Designing a minibinder for a HIRAN domain-containing protein

The target is a HIRAN domain-containing protein from the Terrabacteria group.

Target sequence: MKQFYTKVVGVTFENRQDYIKGMKIGEKIRLERDKNNPYDKNAIKVINAKGNQIGFISKELASKIAGKMDKGIKFRVAVSDITGSKDSVIGVNLIIRETP

Starting binder sequence: MDIFVVRQGDKMAIVADMDDEYENIVIPFSKEVVKKALSMSPEDGAEYLVEEALESEEGEELSDELTEEDIEEIIERTKEVLQ

Predicted starting complex, target first:
């Protein structure tokens, strides 16, 4: 059973910091393929429990798992940590598990 | 359902991803409970943490969904995180 950690990238764009401020450790995360992304054909959006995009999976990790997602392999994802302070960028770390 | 055990330093939680729910069940541990578990062997600490989790308010909600095999898996995952 493959399990790994990653940091959400792109957390400062748009209104994402506002969406992140209310998030907590253990929150359910949905990964959504962004097949029409003009900058990365493997792009994967990170969507929080309220349905708002908070960022992307890193390009390196996305290159490893996007194909699996496209073949129907499921990944379960939860927030493993919230980093930063009120005076800095708030970051989100994820734990990801490929399900059989 | 699927169970994560998450840790950063002395912050820990057991997280149940429920198949039919939009939200996870999250059982957070206090820093005091985590520090106590870390003072034990990984096996004893894991058993201690899982017992504390199942006695918690959040854990009572989860307990009807857990088999003995689930509990053994949670203990093993917790042990791995304590090491």
């Amino acid at each position: 059973m493959k399990q790994f950690y990653t940091k959400v990238v792109g957390v400062t764009f748009e209104n994402r910091q506002d969406y992140i401020k209310g998030m907590k450790i253990g929150e359910k995360i949905r990964l959504e393929r962004d097949k029409n992304n003009p900058y990365d054909k493997n792009a994967i959006k990170v969507i929080n429990a309220k349905g708002n995009q908070i960022g992307f999976i890193s390009k390196e990790l996305a290159s490893k798992i996007a194909g699996k997602m496209d073949k129907g392999i499921k990944f379960r994802v939860a927030v493993s940590d919230i980093t930063g302070s009120k005076d800095s960028v708030i970051g989100v770390n994820l734990i990801i598990r490929e399900t059989p | 359902m699927d169970i994560f055990v998450v840790r950063q330093g002395d912050k820990m939680a057991i997280v149940a991803d429920m198949d039919d729910e939009y939200e996870n069940i999250v059982i957070p541990f206090s820093k005091e409970v985590v520090k106590k578990a870390l003072s034990m062997s990984p096996e004893d600490g894991a058993e201690y943490l899982v017992e504390e989790a199942l006695e918690s308010e959040e854990g009572e909600e989860l307990s009807d969904e857990l088999t003995e095999e689930d509990i053994e898996e949670i203990i093993e995952r917790t042990k791995e995180v304590l090491q």

All structures and binding changes described here are computational predictions, not experimental observations.

Q: What happens when the binder takes Asp2 to Leu, Phe4 to Val, Asp17 to Thr and Glu21 to Arg together?

A: Predicted affinity decreases sharply, and the variant has no reliable pose. In the starting design, Asp2 and Asp17 form salt bridges with a basic patch on the target (Lys28, Arg76 and Arg97), while Phe4, on the first strand, rests against the target's Arg76, Ala78, Ile95 and Arg97. Lost charge pairing and lost packing could both contribute.

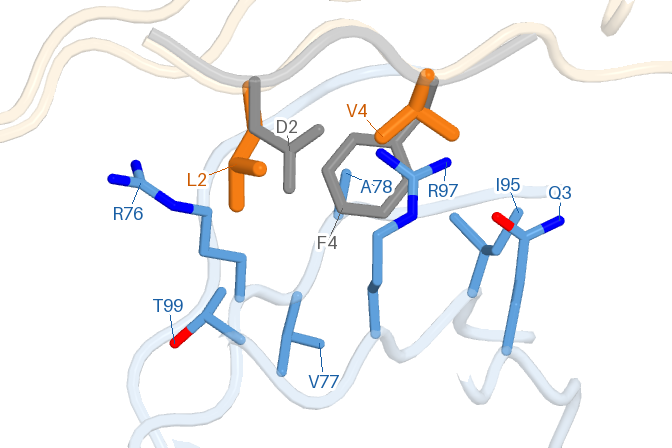
Asp2 to Leu and Phe4 to Val, overlaid on the earlier pose near the target's Arg76, Ile95 and Arg97, with old side chains gray, new ones orange and target residues blue. In every panel, a dashed line is a polar contact in that particular model; some don't hold up in repeat predictions, and the text doesn't count them.

Q: How about Phe4 to Ala, Gln8 to Met, Lys11 to Glu and Asn24 to Thr?

A: This is a large predicted loss, with no dependable pose. The mutations remove the binder's Phe4 ring and alter the side chains that hydrogen-bond to the target's Asp81 (Gln8) and Gly26 backbone (Asn24). Their effects cannot be separated.

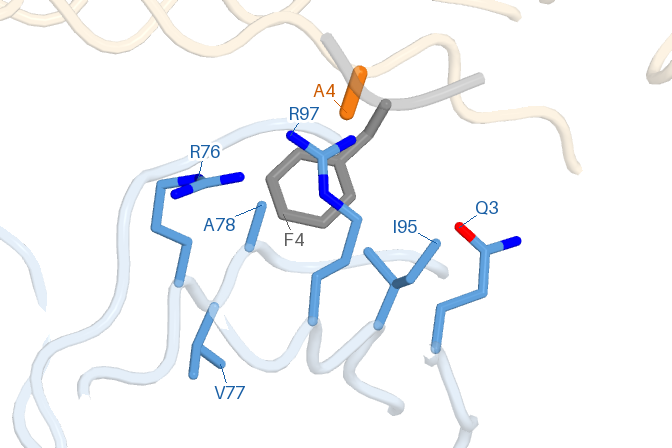
Phe4 to Ala beside the target's Arg76, Ala78, Ile95 and Arg97.

Q: What does Gln8 to Gly do alone?

A: It is predicted to strengthen binding and becomes the running best. This first-strand position gives up its hydrogen bond to the target's Asp81, and glycine only grazes Ser80 and Asp81. However, the binder's Lys11 gains a hydrogen bond to the target's Ile82 backbone, perhaps because glycine gives it room.

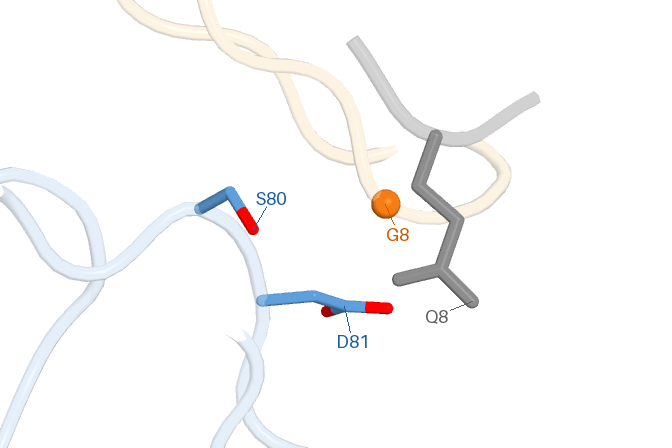
Gln8 to Gly near the target's Ser80 and Asp81.

Q: And Glu23 to Leu, in a binder loop?

A: It is predicted to be neutral and is not kept. Either side chain merely brushes the target's Lys28. The backbone hydrogen bond to Lys28 shifts from the binder's Glu21 to Asp20, and Asp17 loses its salt bridge with the target's Arg76, at no evident net cost.

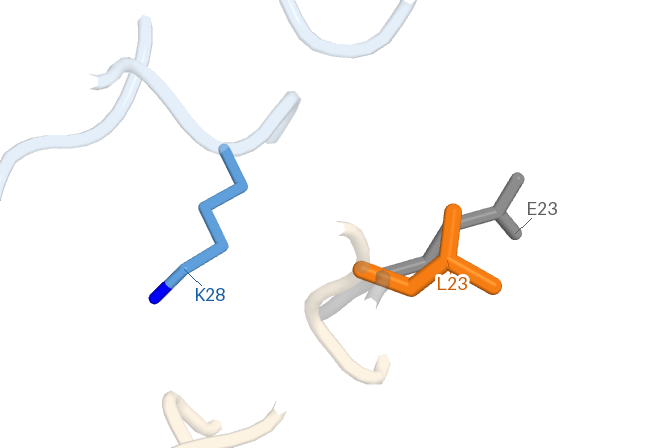
Glu23 to Leu near the target's Lys28.

Q: What follows from Gly8 to Gln, Met12 to Leu, Tyr22 to Gly and Asp64 to Ser?

A: The variant underperforms in silico. Gln8 lies against the target's Asp81 again, while the binder's Lys11 loses its salt bridge with that residue and its hydrogen bond to Ile82. Gly22 and Asp20 make new bonds to the target's Lys28, and Leu12 and Ser64 make no lasting contact. Undoing the glycine at position 8 is a plausible cause, though not isolated here.

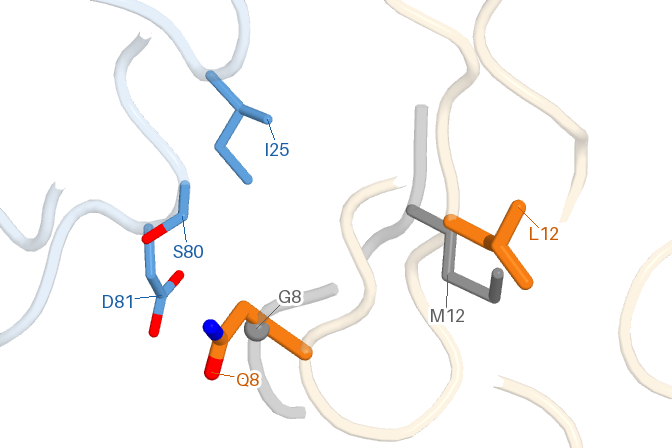
Gly8 to Gln and Met12 to Leu near the target's Ile25, Ser80 and Asp81.

Q: Suppose we combine Phe4 to Trp, Asp17 to Arg, Asn24 to Phe and Val26 to Ser?

A: Predicted affinity decreases steeply, leaving no credible pose. Arg17 puts a positive charge where aspartate paired with the target's Lys28 and Arg76. Trp4 may be too bulky, Phe24 cannot repeat asparagine's hydrogen bond, and Ser26 offers less surface to the target's Gly26. Any of these could matter.

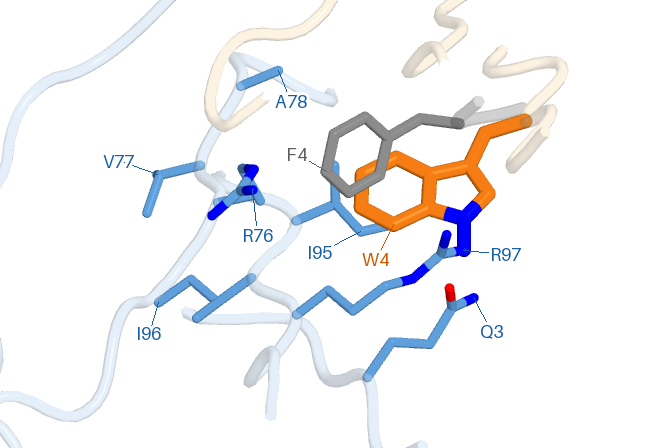
Phe4 to Trp among the target's Arg76, Ala78, Ile95 and Arg97.

Q: What about Arg7 to Glu, on the first strand?

A: It is predicted to weaken binding. Both side chains have only marginal contact with the target's Ser80, but the binder's Lys11 loses its bonds to the target's Asp81 and Ile82. The effect may be indirect, with the new negative charge repelling Asp81 or distracting Lys11.

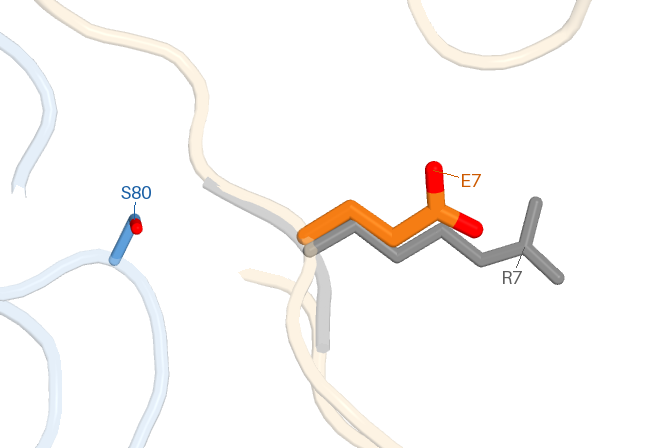
Arg7 to Glu near the target's Ser80.

Q: Does Asp2 to Glu make a difference?

A: Yes, predicted affinity increases, and Glu2 joins the running best. Aspartate formed salt bridges with the target's Arg76 and Arg97. Glutamate keeps the bridge to Arg97, still lies against Arg76 and now reaches Thr99, so its extra length may suit this spot. The binder's Lys11 loses its hydrogen bond to the target's Ile82, which suggests that bond is dispensable.

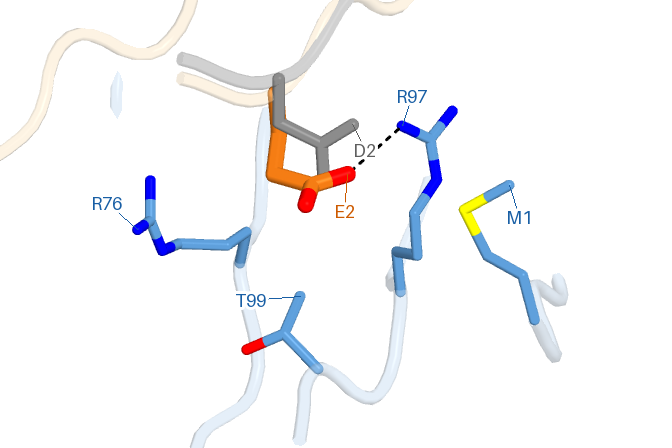
Asp2 to Glu with the target's Arg76, Arg97 and Thr99.

Q: How does Asn24 to Asp fare?

A: It is predicted to be strongly deleterious, and no trustworthy pose emerges. The binder's Asn24 sits in a loop, against the target's Lys28, and hydrogen-bonds to the target's Gly26 backbone. Aspartate has nearly the same shape but cannot donate a hydrogen bond, so the amide is probably what this site needs.

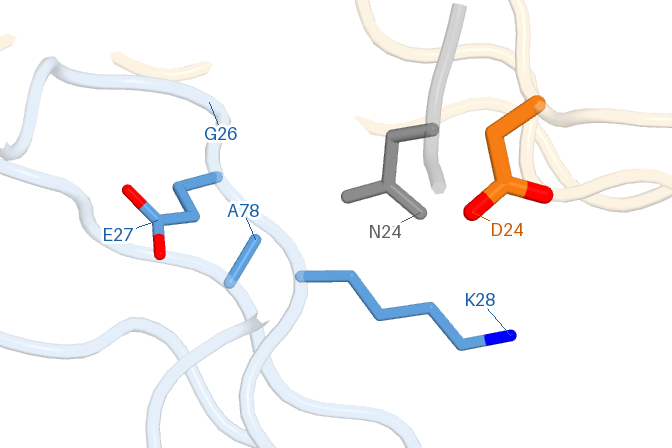
Asn24 to Asp near the target's Gly26, Glu27 and Lys28.

Q: What comes of Pro28 to Tyr, on the third strand?

A: This is a predicted gain and is carried forward. Proline had no consistent contact with the target. Tyrosine lies against the target's Lys24 and Ile25 and hydrogen-bonds to the Ile25 backbone, so the benefit likely comes from extending the interface along this loop.

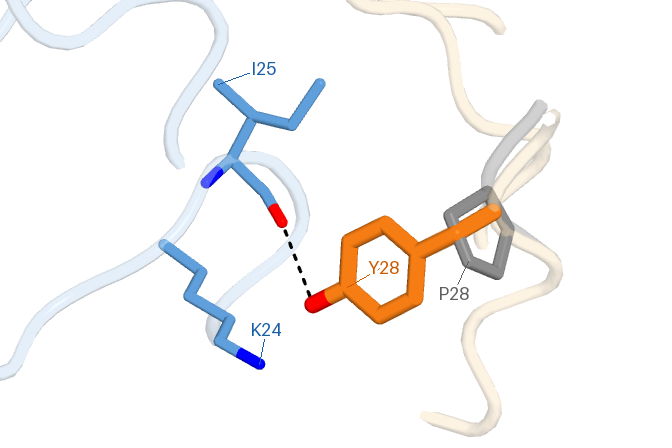
Pro28 to Tyr beside the target's Lys24 and Ile25.

Q: And Arg77 to Tyr, on the fourth helix?

A: Predicted affinity is essentially unchanged, so the running best stands. Arginine hydrogen-bonded to the target's Gln3 but sat near the like-charged Arg97. Tyrosine trades both for packing against the target's Met1 and Arg97, and the effects may cancel.

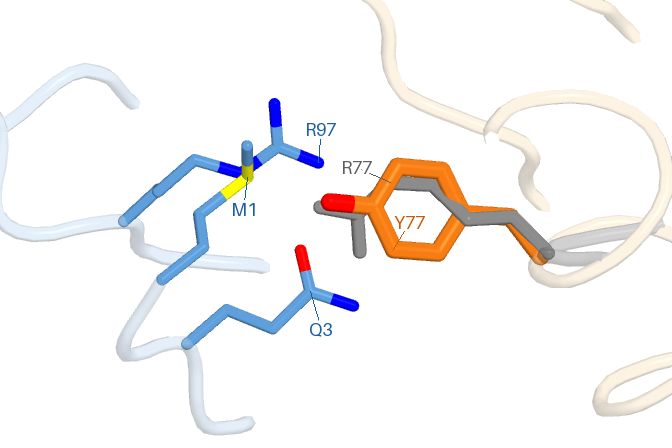
Arg77 to Tyr near the target's Met1, Gln3 and Arg97.

Q: What if we make Phe4 to Asp, Val5 to Leu, Ala13 to Val and Asp17 to Asn?

A: The variant is predicted to weaken binding greatly and has no reliable pose. Asp4 brings a charge to a partly nonpolar site, and Asn17 lacks the charge that paired with the target's Lys28 and Arg76. Val13 adds bulk beside the target's Ile25, while position 5 had no regular contact. No single cause can be assigned.

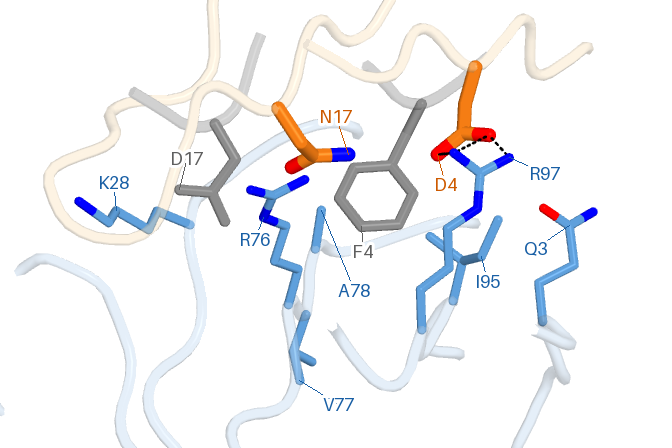
Phe4 to Asp and Asp17 to Asn near the target's Lys28, Arg76, Ile95 and Arg97.

Q: How do Ile3 to Phe, Phe4 to Tyr, Val26 to Met and Glu73 to Asp perform?

A: Together they underperform in silico by a wide margin. Phe3 keeps the backbone hydrogen bond to the target's Arg97, Met26 still touches Gly26, and Asp73 loses only a faint contact with Met1. Tyr4 hydrogen-bonds to the target's Arg76 backbone but leaves Arg97. The binder's Asp17 also loses its backbone hydrogen bond to Arg76, hinting at a disturbed fit around position 4.

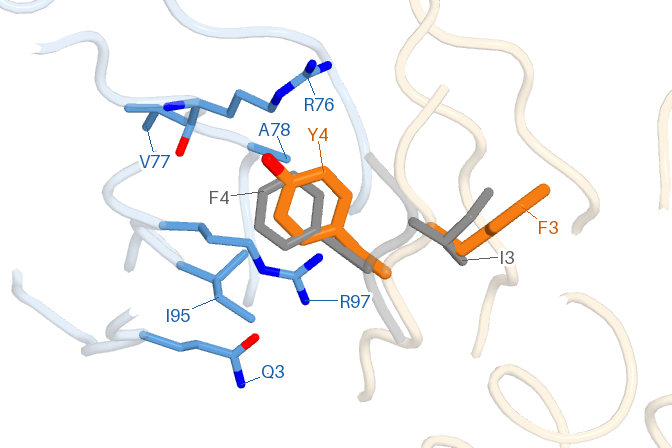
Phe4 to Tyr and Ile3 to Phe near the target's Arg76, Ala78, Ile95 and Arg97.

Q: What about Phe4 to Leu, Glu23 to Asp, Tyr28 to Glu and Arg77 to Lys?

A: The result is a large predicted loss. Leu4 touches only the target's Arg97, Glu28 retains only packing on Ile25, and Lys77 loses the bond to Gln3 while staying close to the positive Arg97. Asp23 remains peripheral. The binder's Ile3 and Asp17 lose their backbone hydrogen bonds too, so the interface seems to loosen in several places.

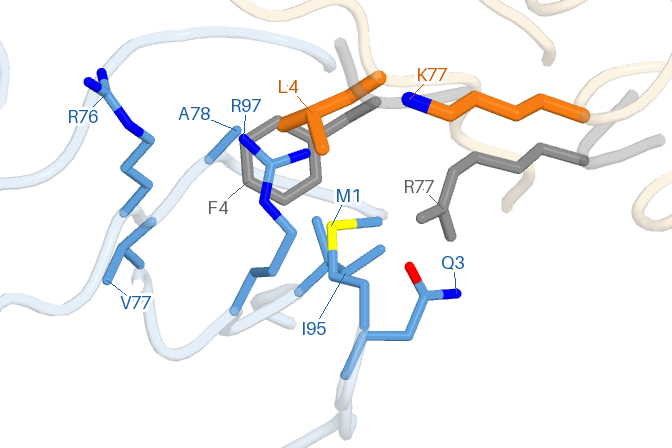
Phe4 to Leu and Arg77 to Lys near the target's Gln3, Arg76, Ile95 and Arg97.

Q: What does Phe4 to Tyr do by itself?

A: Predicted affinity decreases sharply. Tyrosine gains hydrogen bonds to the backbone of the target's Arg76 and Val77 but no longer packs against Ala78, and the binder's Arg77 loses its bond to the target's Gln3. The hydroxyl probably displaces the ring from a snug site. Added hydrogen bonds need not make up for poorer packing.

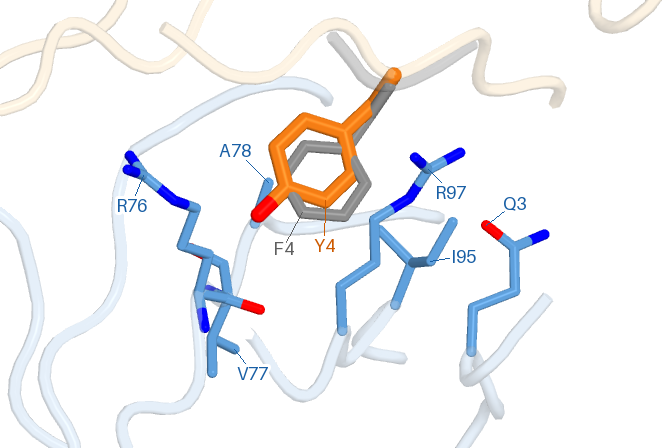
Phe4 to Tyr with the target's Arg76, Val77, Ala78, Ile95 and Arg97.

Q: And Met18 to Lys, in a binder loop?

A: It is predicted to be neutral and is set aside. Methionine only skimmed the target's Lys28. The variant gains a backbone hydrogen bond to that residue, with no clear predicted benefit.

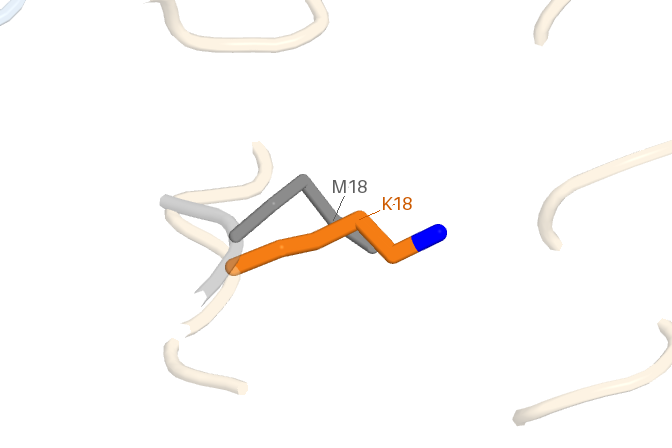
Met18 to Lys, with no target residue near enough to be drawn.

Q: What happens with Val15 to Ala, Met18 to Lys, Tyr22 to Pro and Arg77 to Tyr?

A: The variant outperforms the running best in silico and replaces it. Ala15 still touches the target's Gly26, Lys18 makes its backbone bond to Lys28, Pro22 stays peripheral, and Tyr77 rests on Arg97. The binder's Phe4 now also packs against the target's Val77, and Asp17 against Lys28, suggesting a closer fit. Lys18 and Tyr77 were each predicted to be neutral alone, so the gain may come from Ala15, Pro22 or the combination.

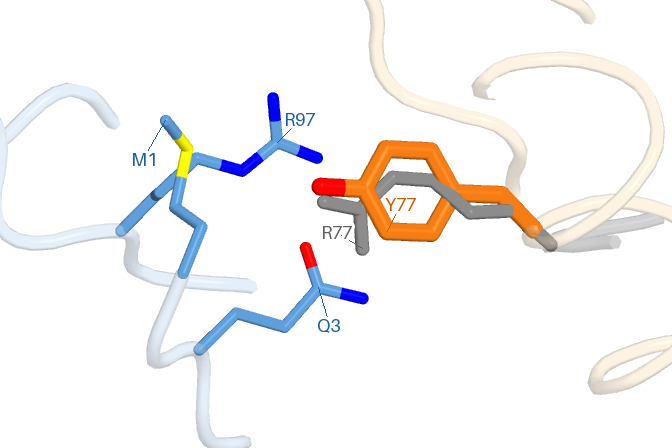
Arg77 to Tyr near the target's Met1, Gln3 and Arg97.

That variant is the best overall, with a confidently modelled interface and a large predicted gain over the start. It carries Glu2, Gly8, Ala15, Lys18, Pro22, Tyr28 and Tyr77.

Final binder sequence: MEIFVVRGGDKMAIAADKDDEPENIVIYFSKEVVKKALSMSPEDGAEYLVEEALESEEGEELSDELTEEDIEEIIEYTKEVLQ

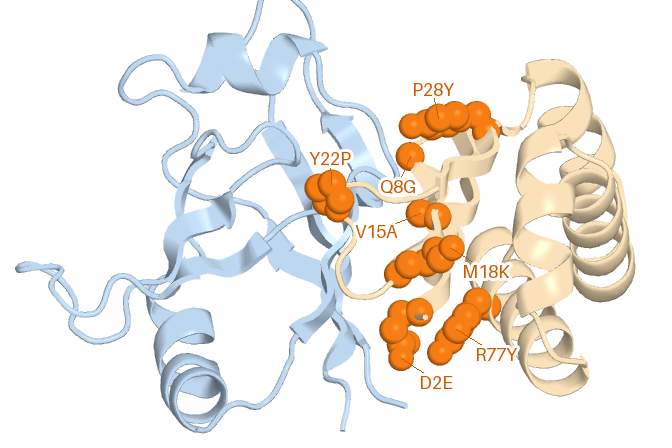
The final complex, with the target pale blue, the binder pale orange and side chains that differ from the start as orange spheres.

So what does this target want from a binder? The predictions favor phenylalanine at binder position 4, against the target's Arg76, Val77, Ala78, Ile95 and Arg97. Every variant replacing it shows a large predicted loss, although only tyrosine is tested alone. Around it they favor acids facing the target's basic patch: glutamate at 2 for Arg97, and aspartates at 17 and 19 for Arg76, with Asp17 also serving Lys28. Position 17 is changed only alongside position 4, and 19 never, so their case rests mainly on contacts.

Along the target's loop from Lys24 to Lys28, the predictions favor asparagine at binder position 24 and tyrosine at 28, with small nonpolar residues at 13, 15 and 26 in the final model. Near the target's Asp81 they prefer glycine to glutamine at 8. Binder positions 18, 23 and 77 tolerate the single mutations tried. The predictions argue against an acid at 7 or 24, and against disturbing Phe4, even for extra hydrogen bonds.